The target is HicA, the toxin of a toxin-antitoxin system from Paenibacillus.

Target sequence: MSKQMSEHEAFELEKLDIERLVEQGYRICSVREHLEGAHVTWAHPDFPGENVEQHVGTASGRKWFSHILIRQLQEQRSA

Starting nanobody, numbered sequentially along the chain: QVQLVESGGGLVQAGGSLRLSCAASGFTLSSANTHWYRQAPGKEREWVAAISSRGGSTHYADSVKGRFTISRDNAKNTVYLQMNSLKPEDTAVYYCNVIATPSGGRIRGYWGQGTQVTVSS

All structures and binding effects here are model predictions, and experiments might show something different.

The first candidate combines I107L and G109S in the binder's CDR3, and its predicted affinity is lower than the starting design's. Ile107 rests against Arg20, Leu21 and Gln24 on a target helix, while Gly109 just grazes the target's Val52. The variant has no reliable pose, and either replacement could be responsible.

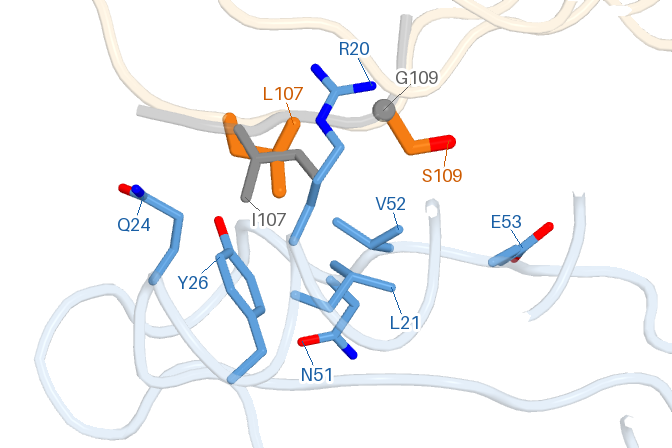
I107L and G109S near the target's Arg20, Leu21, Gln24 and Val52, with old side chains gray, new ones orange and target residues blue. These views use one predicted model apiece and draw its polar contacts as dashes; the description keeps to bonds found in a majority of the models.

H59E in CDR2 with A100I in CDR3 is expected to make a binder inferior to the best design so far. The original residues only brush the target, His59 at Ala10 and Ala100 at Arg20. The added charge or bulk may be unwelcome, but no dependable pose emerges to show which.

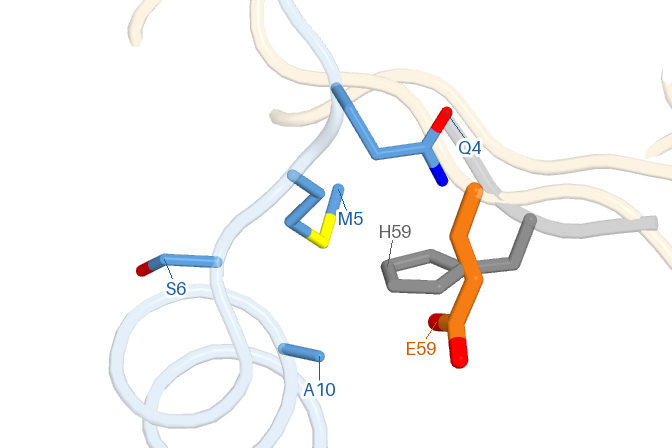
H59E beside the target's Met5, Ser6 and Ala10.

Following I99L in CDR3, the modelled complex is about equally stable. Ile99 lies against Val52 and Gln54 on a target strand, and leucine keeps both contacts while also touching Asp17. A similarly sized aliphatic side chain seems to serve as well, and Ile99 stays.

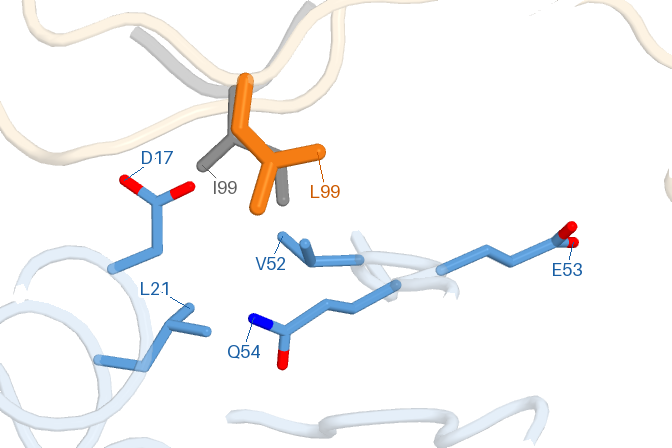
I99L among the target's Asp17, Val52 and Gln54.

Against the best design so far, the G109S variant loses on predicted affinity. Glycine's light touch on the target's Val52 gives way to an uncertain pose. This replacement could therefore account for the first candidate's loss by itself, perhaps because the position needs glycine's small size or backbone freedom.

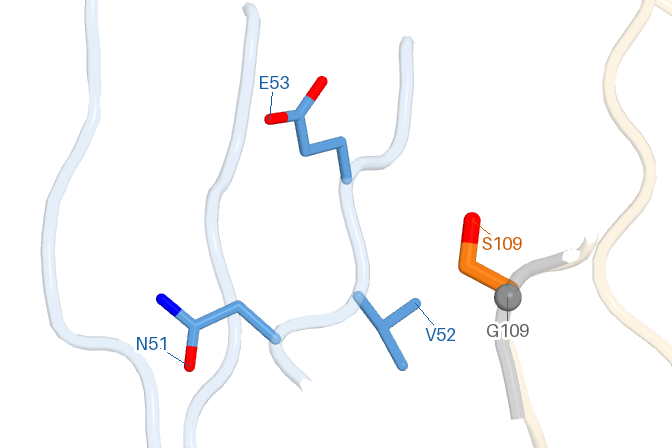
G109S next to the target's Asn51, Val52 and Glu53.

For H35Q in CDR1, computed affinity is similar to that of the best design so far. His35 packs against the target's His55, which glutamine hardly reaches, and the binder's Arg45 loses its salt bridge to the target's Glu53. Neither contact appears decisive, and the replacement is not kept.

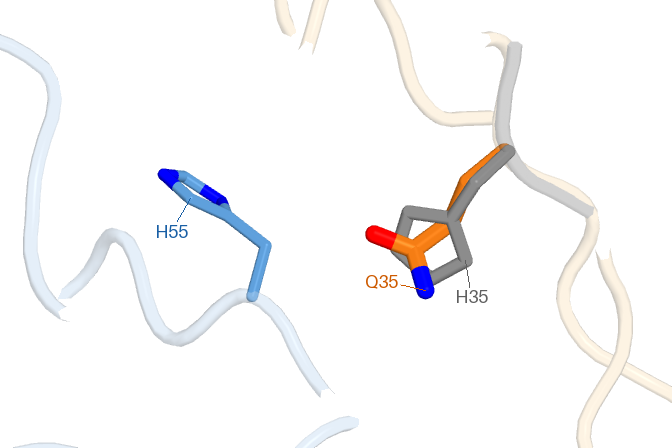
H35Q facing the target's His55.

In binding the target, P102G with I107L in CDR3 is predicted to make the nanobody superior to the best design so far. Position 102 has no lasting target contact as either residue. Leu107 retains isoleucine's packing on the target's Arg20 and Leu21 and adds backbone hydrogen bonds to Gln24 and Tyr26, while the binder's Gly105 gains one to Gln24. A more flexible loop may settle better against the helix, though the credit cannot be divided. Both replacements are carried forward.

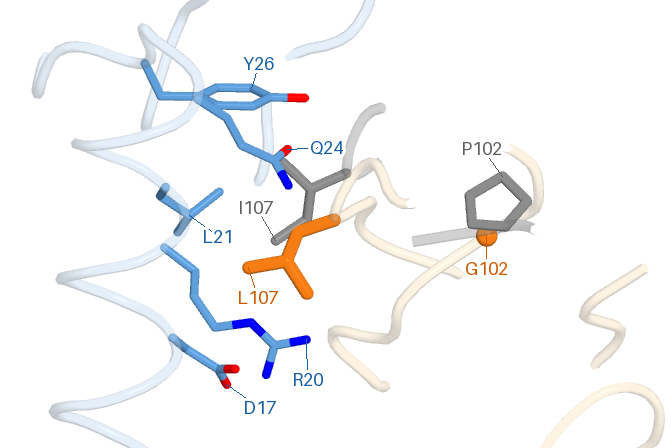
I107L and P102G with the target's Arg20, Leu21, Gln24 and Tyr26.

Following I99Y, the complex is predicted to be far less stable. In the best design so far, Ile99 fits between the target's Asp17, Val52 and Gln54, whereas tyrosine yields no credible pose. Its large, rigid ring probably does not fit between helix and strand.

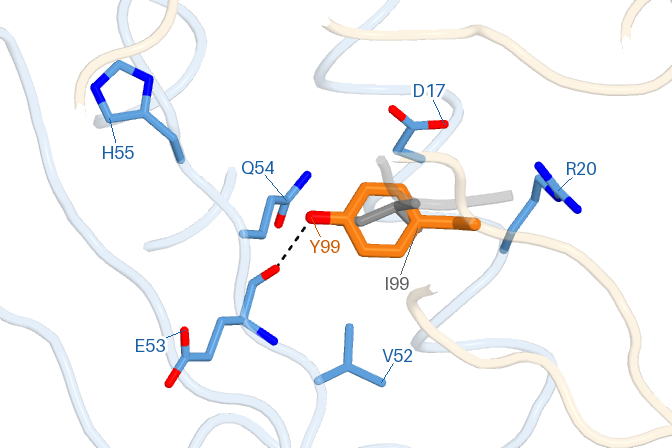
I99Y among the target's Asp17, Arg20, Val52 and Gln54.

Against the best design so far, the I99H variant loses heavily on computed affinity. The same isoleucine contacts are at stake, and again the pose is unresolved. Since leucine is tolerated and even this smaller ring is not, the site seems to prefer an aliphatic shape to a flat, polar one.

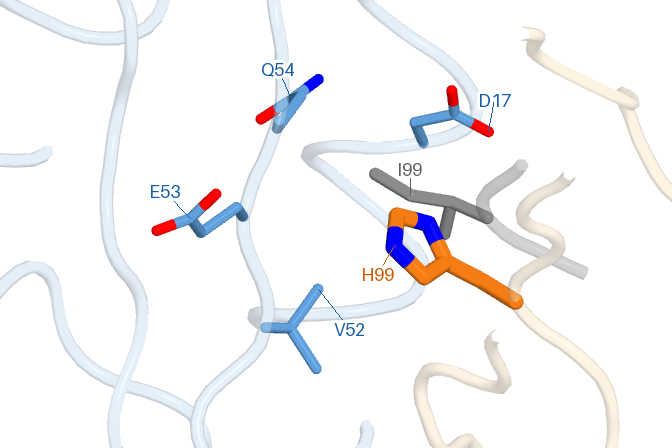
I99H beside the target's Asp17, Val52 and Gln54.

With G55D in CDR2, predicted affinity is far higher than for the best design so far. Gly55 has no steady contact, and aspartate lands near the target's Glu9, a pairing of like charges that does not explain the gain. Elsewhere, the binder's His59 now packs on Glu9, and its framework Glu44 packs against and hydrogen bonds to the target's His34. The benefit may thus be indirect, through how the nanobody sits. Asp55 is carried forward.

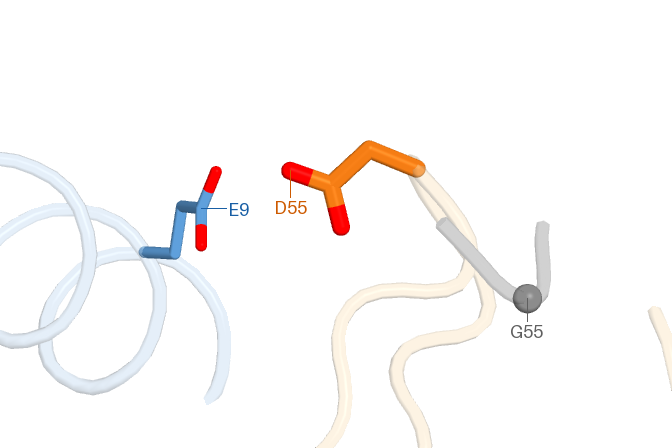
G55D near the target's Glu9, with the old binder laid onto the new pose.

S57F in CDR2 with R108N in CDR3 is expected to leave the binder far inferior to the best design so far. Phenylalanine lies against the target's Glu9 as serine does, but neutral Asn108 gives up arginine's salt bridge to Glu50 and only skims Tyr26, Glu50 and Val52. The binder's Glu44 and His59 also lose packing. The missing charge pair is a plausible cause, although Phe57 may contribute.

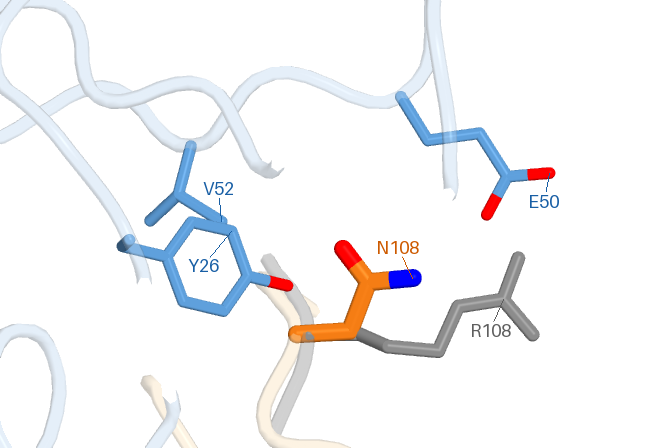
R108N near the target's Tyr26, Glu50 and Val52.

Following S52Y in CDR2, the modelled complex is much less stable. Ser52 sits against the target's Leu13, and tyrosine extends this to Ala10 and Glu14, hydrogen bonding to the latter. However, the pose shifts, breaking the hydrogen bonds from the binder's Asn33 to the Leu13 backbone and from its Glu44 to His34. The ring apparently earns local contacts at the expense of the wider fit.

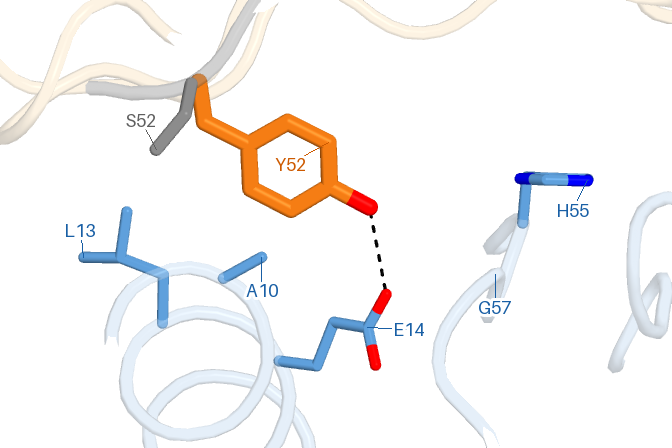
S52Y with the target's Ala10, Leu13 and Glu14, the old binder laid onto the new pose.

Against the best design so far, the R106G variant loses by a wide margin on predicted affinity. Arg106 in CDR3 lies on the target's Phe47 and forms a salt bridge with Glu50. Glycine can supply neither the long side chain nor the charge, which likely explains why no convincing pose remains.

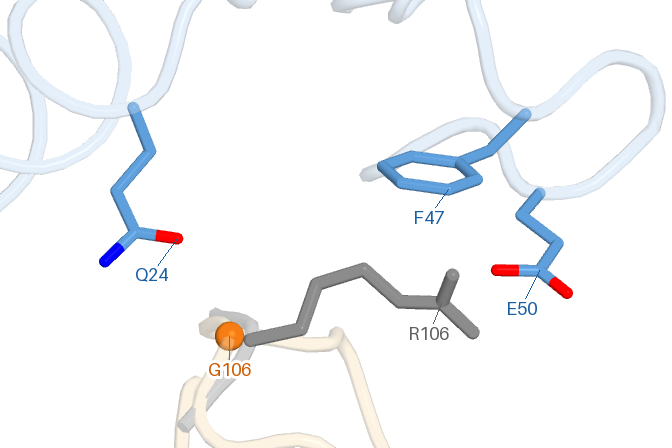
R106G near the target's Gln24, Phe47 and Glu50, with the variant laid onto the earlier design's pose.

For G109V, computed affinity is far lower than for the best design so far. Valine might look like a good hydrophobic partner for the target's Val52, which glycine scarcely meets, yet the pose becomes unreliable. With polar serine also disfavored, the problem is probably having a side chain here at all.

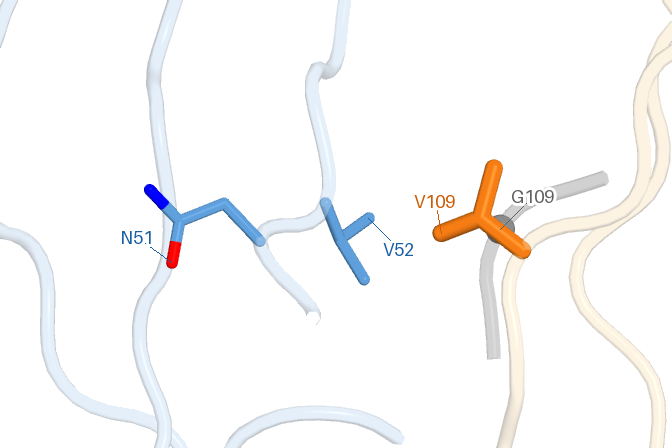
G109V beside the target's Asn51 and Val52.

N33Y with H35S in CDR1 is predicted to make the binder far inferior to the best design so far. Asn33 packs on the target's Leu13 and hydrogen bonds to its backbone and to Asp17, while His35 now only grazes these two residues. The variant cannot be placed with confidence. Losing asparagine's compact hydrogen bonding is the likelier cause, but neither replacement is tested alone.

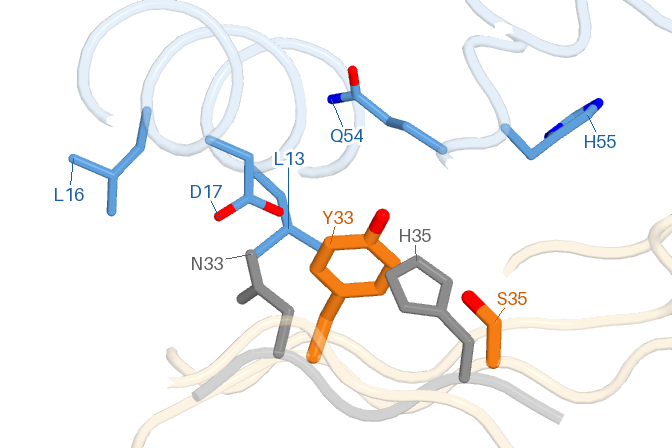
N33Y and H35S near the target's Leu13, Asp17 and His55.

Following T101L in CDR3, the complex is predicted to be about as stable as before. Threonine makes only glancing contact with the target's Arg20, and leucine does likewise with Arg20 and Gln24. The extra hydrophobic surface seems to find little to cover, and Thr101 stays.

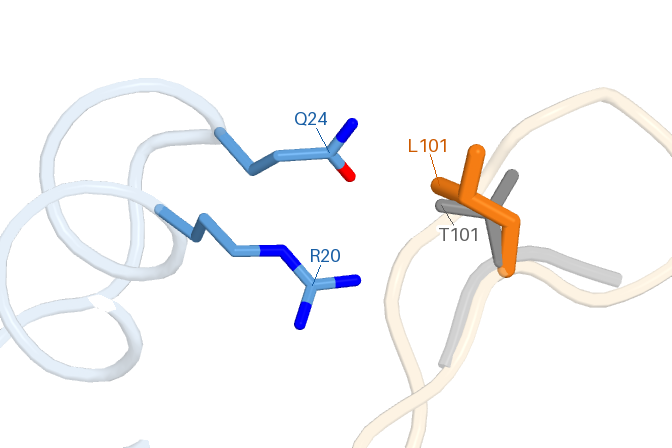
T101L beside the target's Arg20 and Gln24.

Against the best design so far, the variant with H35R and S57R loses badly on modelled affinity. Arg35 turns a marginal contact into a salt bridge with the target's Asp17. Arg57 adds a salt bridge to serine's packing on Glu9 and also reaches Met5. Yet the binder's Asn33 loses both hydrogen bonds, and its Ser52 leaves Leu13. Complementary charges apparently cannot make up for disturbing this close fit on the helix.

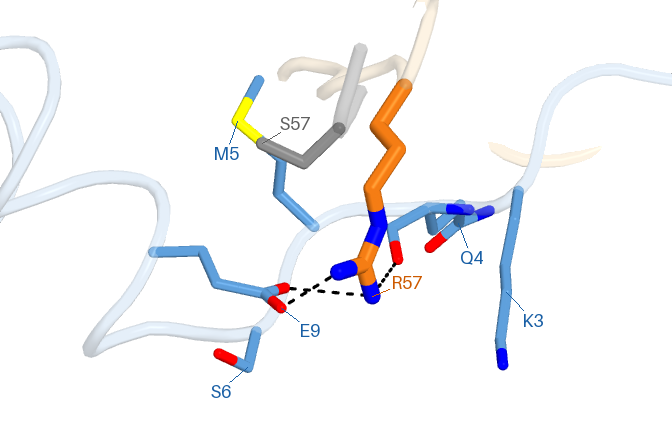
S57R with the target's Lys3, Met5 and Glu9.

With I99P and L107I together, predicted affinity is far lower than for the best design so far. Ile99 now packs on the target's Asp17, Leu21 and Val52 and makes a backbone hydrogen bond to Arg20, while Leu107 holds Arg20, Leu21, Gln24 and Tyr26. No trustworthy pose survives. Isoleucine at 107 is compatible with the starting pose, so suspicion falls mainly on proline, which constrains the backbone.

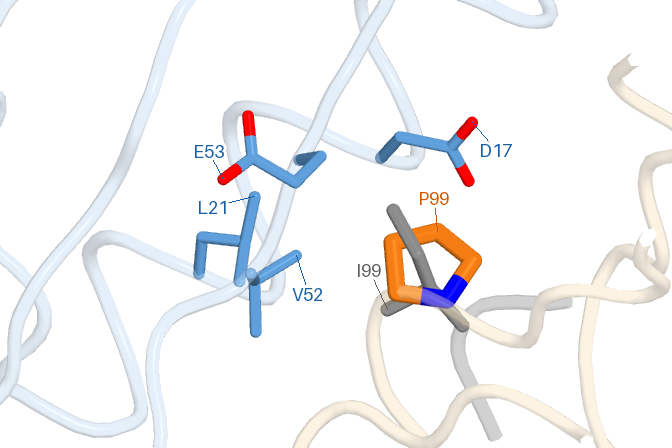
I99P among the target's Asp17, Leu21 and Val52.

S57T with L107D is expected to leave the binder on par with the best design so far. Threonine preserves serine's contact with the target's Glu9. Asp107 gives up leucine's packing on Leu21 but forms a salt bridge with Arg20 and keeps the backbone hydrogen bonds to Gln24 and Tyr26. Charge pairing may offset the lost hydrophobic contact. Neither replacement is kept.

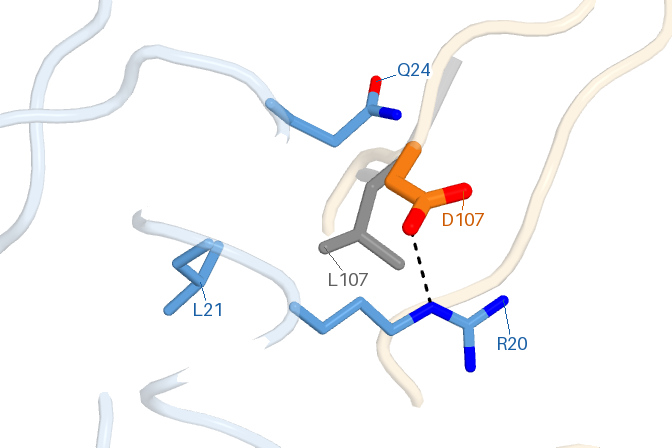
L107D against the target's Arg20, Leu21 and Gln24.

The best design overall carries G55D, P102G and I107L, and is predicted to bind far better than the starting nanobody, with a confidently modelled interface.

Final sequence: QVQLVESGGGLVQAGGSLRLSCAASGFTLSSANTHWYRQAPGKEREWVAAISSRDGSTHYADSVKGRFTISRDNAKNTVYLQMNSLKPEDTAVYYCNVIATGSGGRLRGYWGQGTQVTVSS

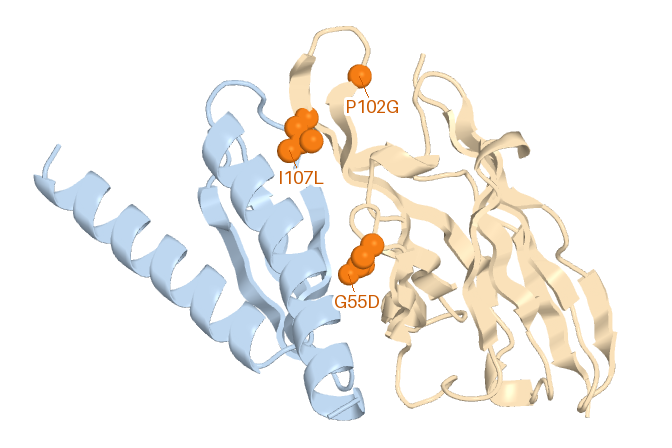
The final complex, with the target pale blue, the binder pale orange and side chains that differ from the start as orange spheres.

For this target, the predictions favor a CDR3 with an aliphatic residue at 99 between the target's helix and strand, glycine at 109, and arginines at 106 and 108 to meet the target's Glu50. They also favor backbone hydrogen bonds from binder positions 105 and 107 to the region of the target's Gln24, seen with Gly102 and Leu107 together. The side chain at 107 can apparently either pack on the target's Leu21 or pair with its Arg20.

Along the target's Glu9 to Asp17, the models prefer the binder's small, polar Asn33 and Ser52, with Asp55 helping for reasons that remain unclear. Framework residues complete the interface: Glu44 meets the target's Arg32 and His34, Tyr37 and Trp47 its His55, and Trp111 its Glu53. The predictions argue against rings at binder position 99, side chains at 109, removing the CDR3 arginines, and bulky additions that gain contacts while pulling Asn33 away from the target's Leu13.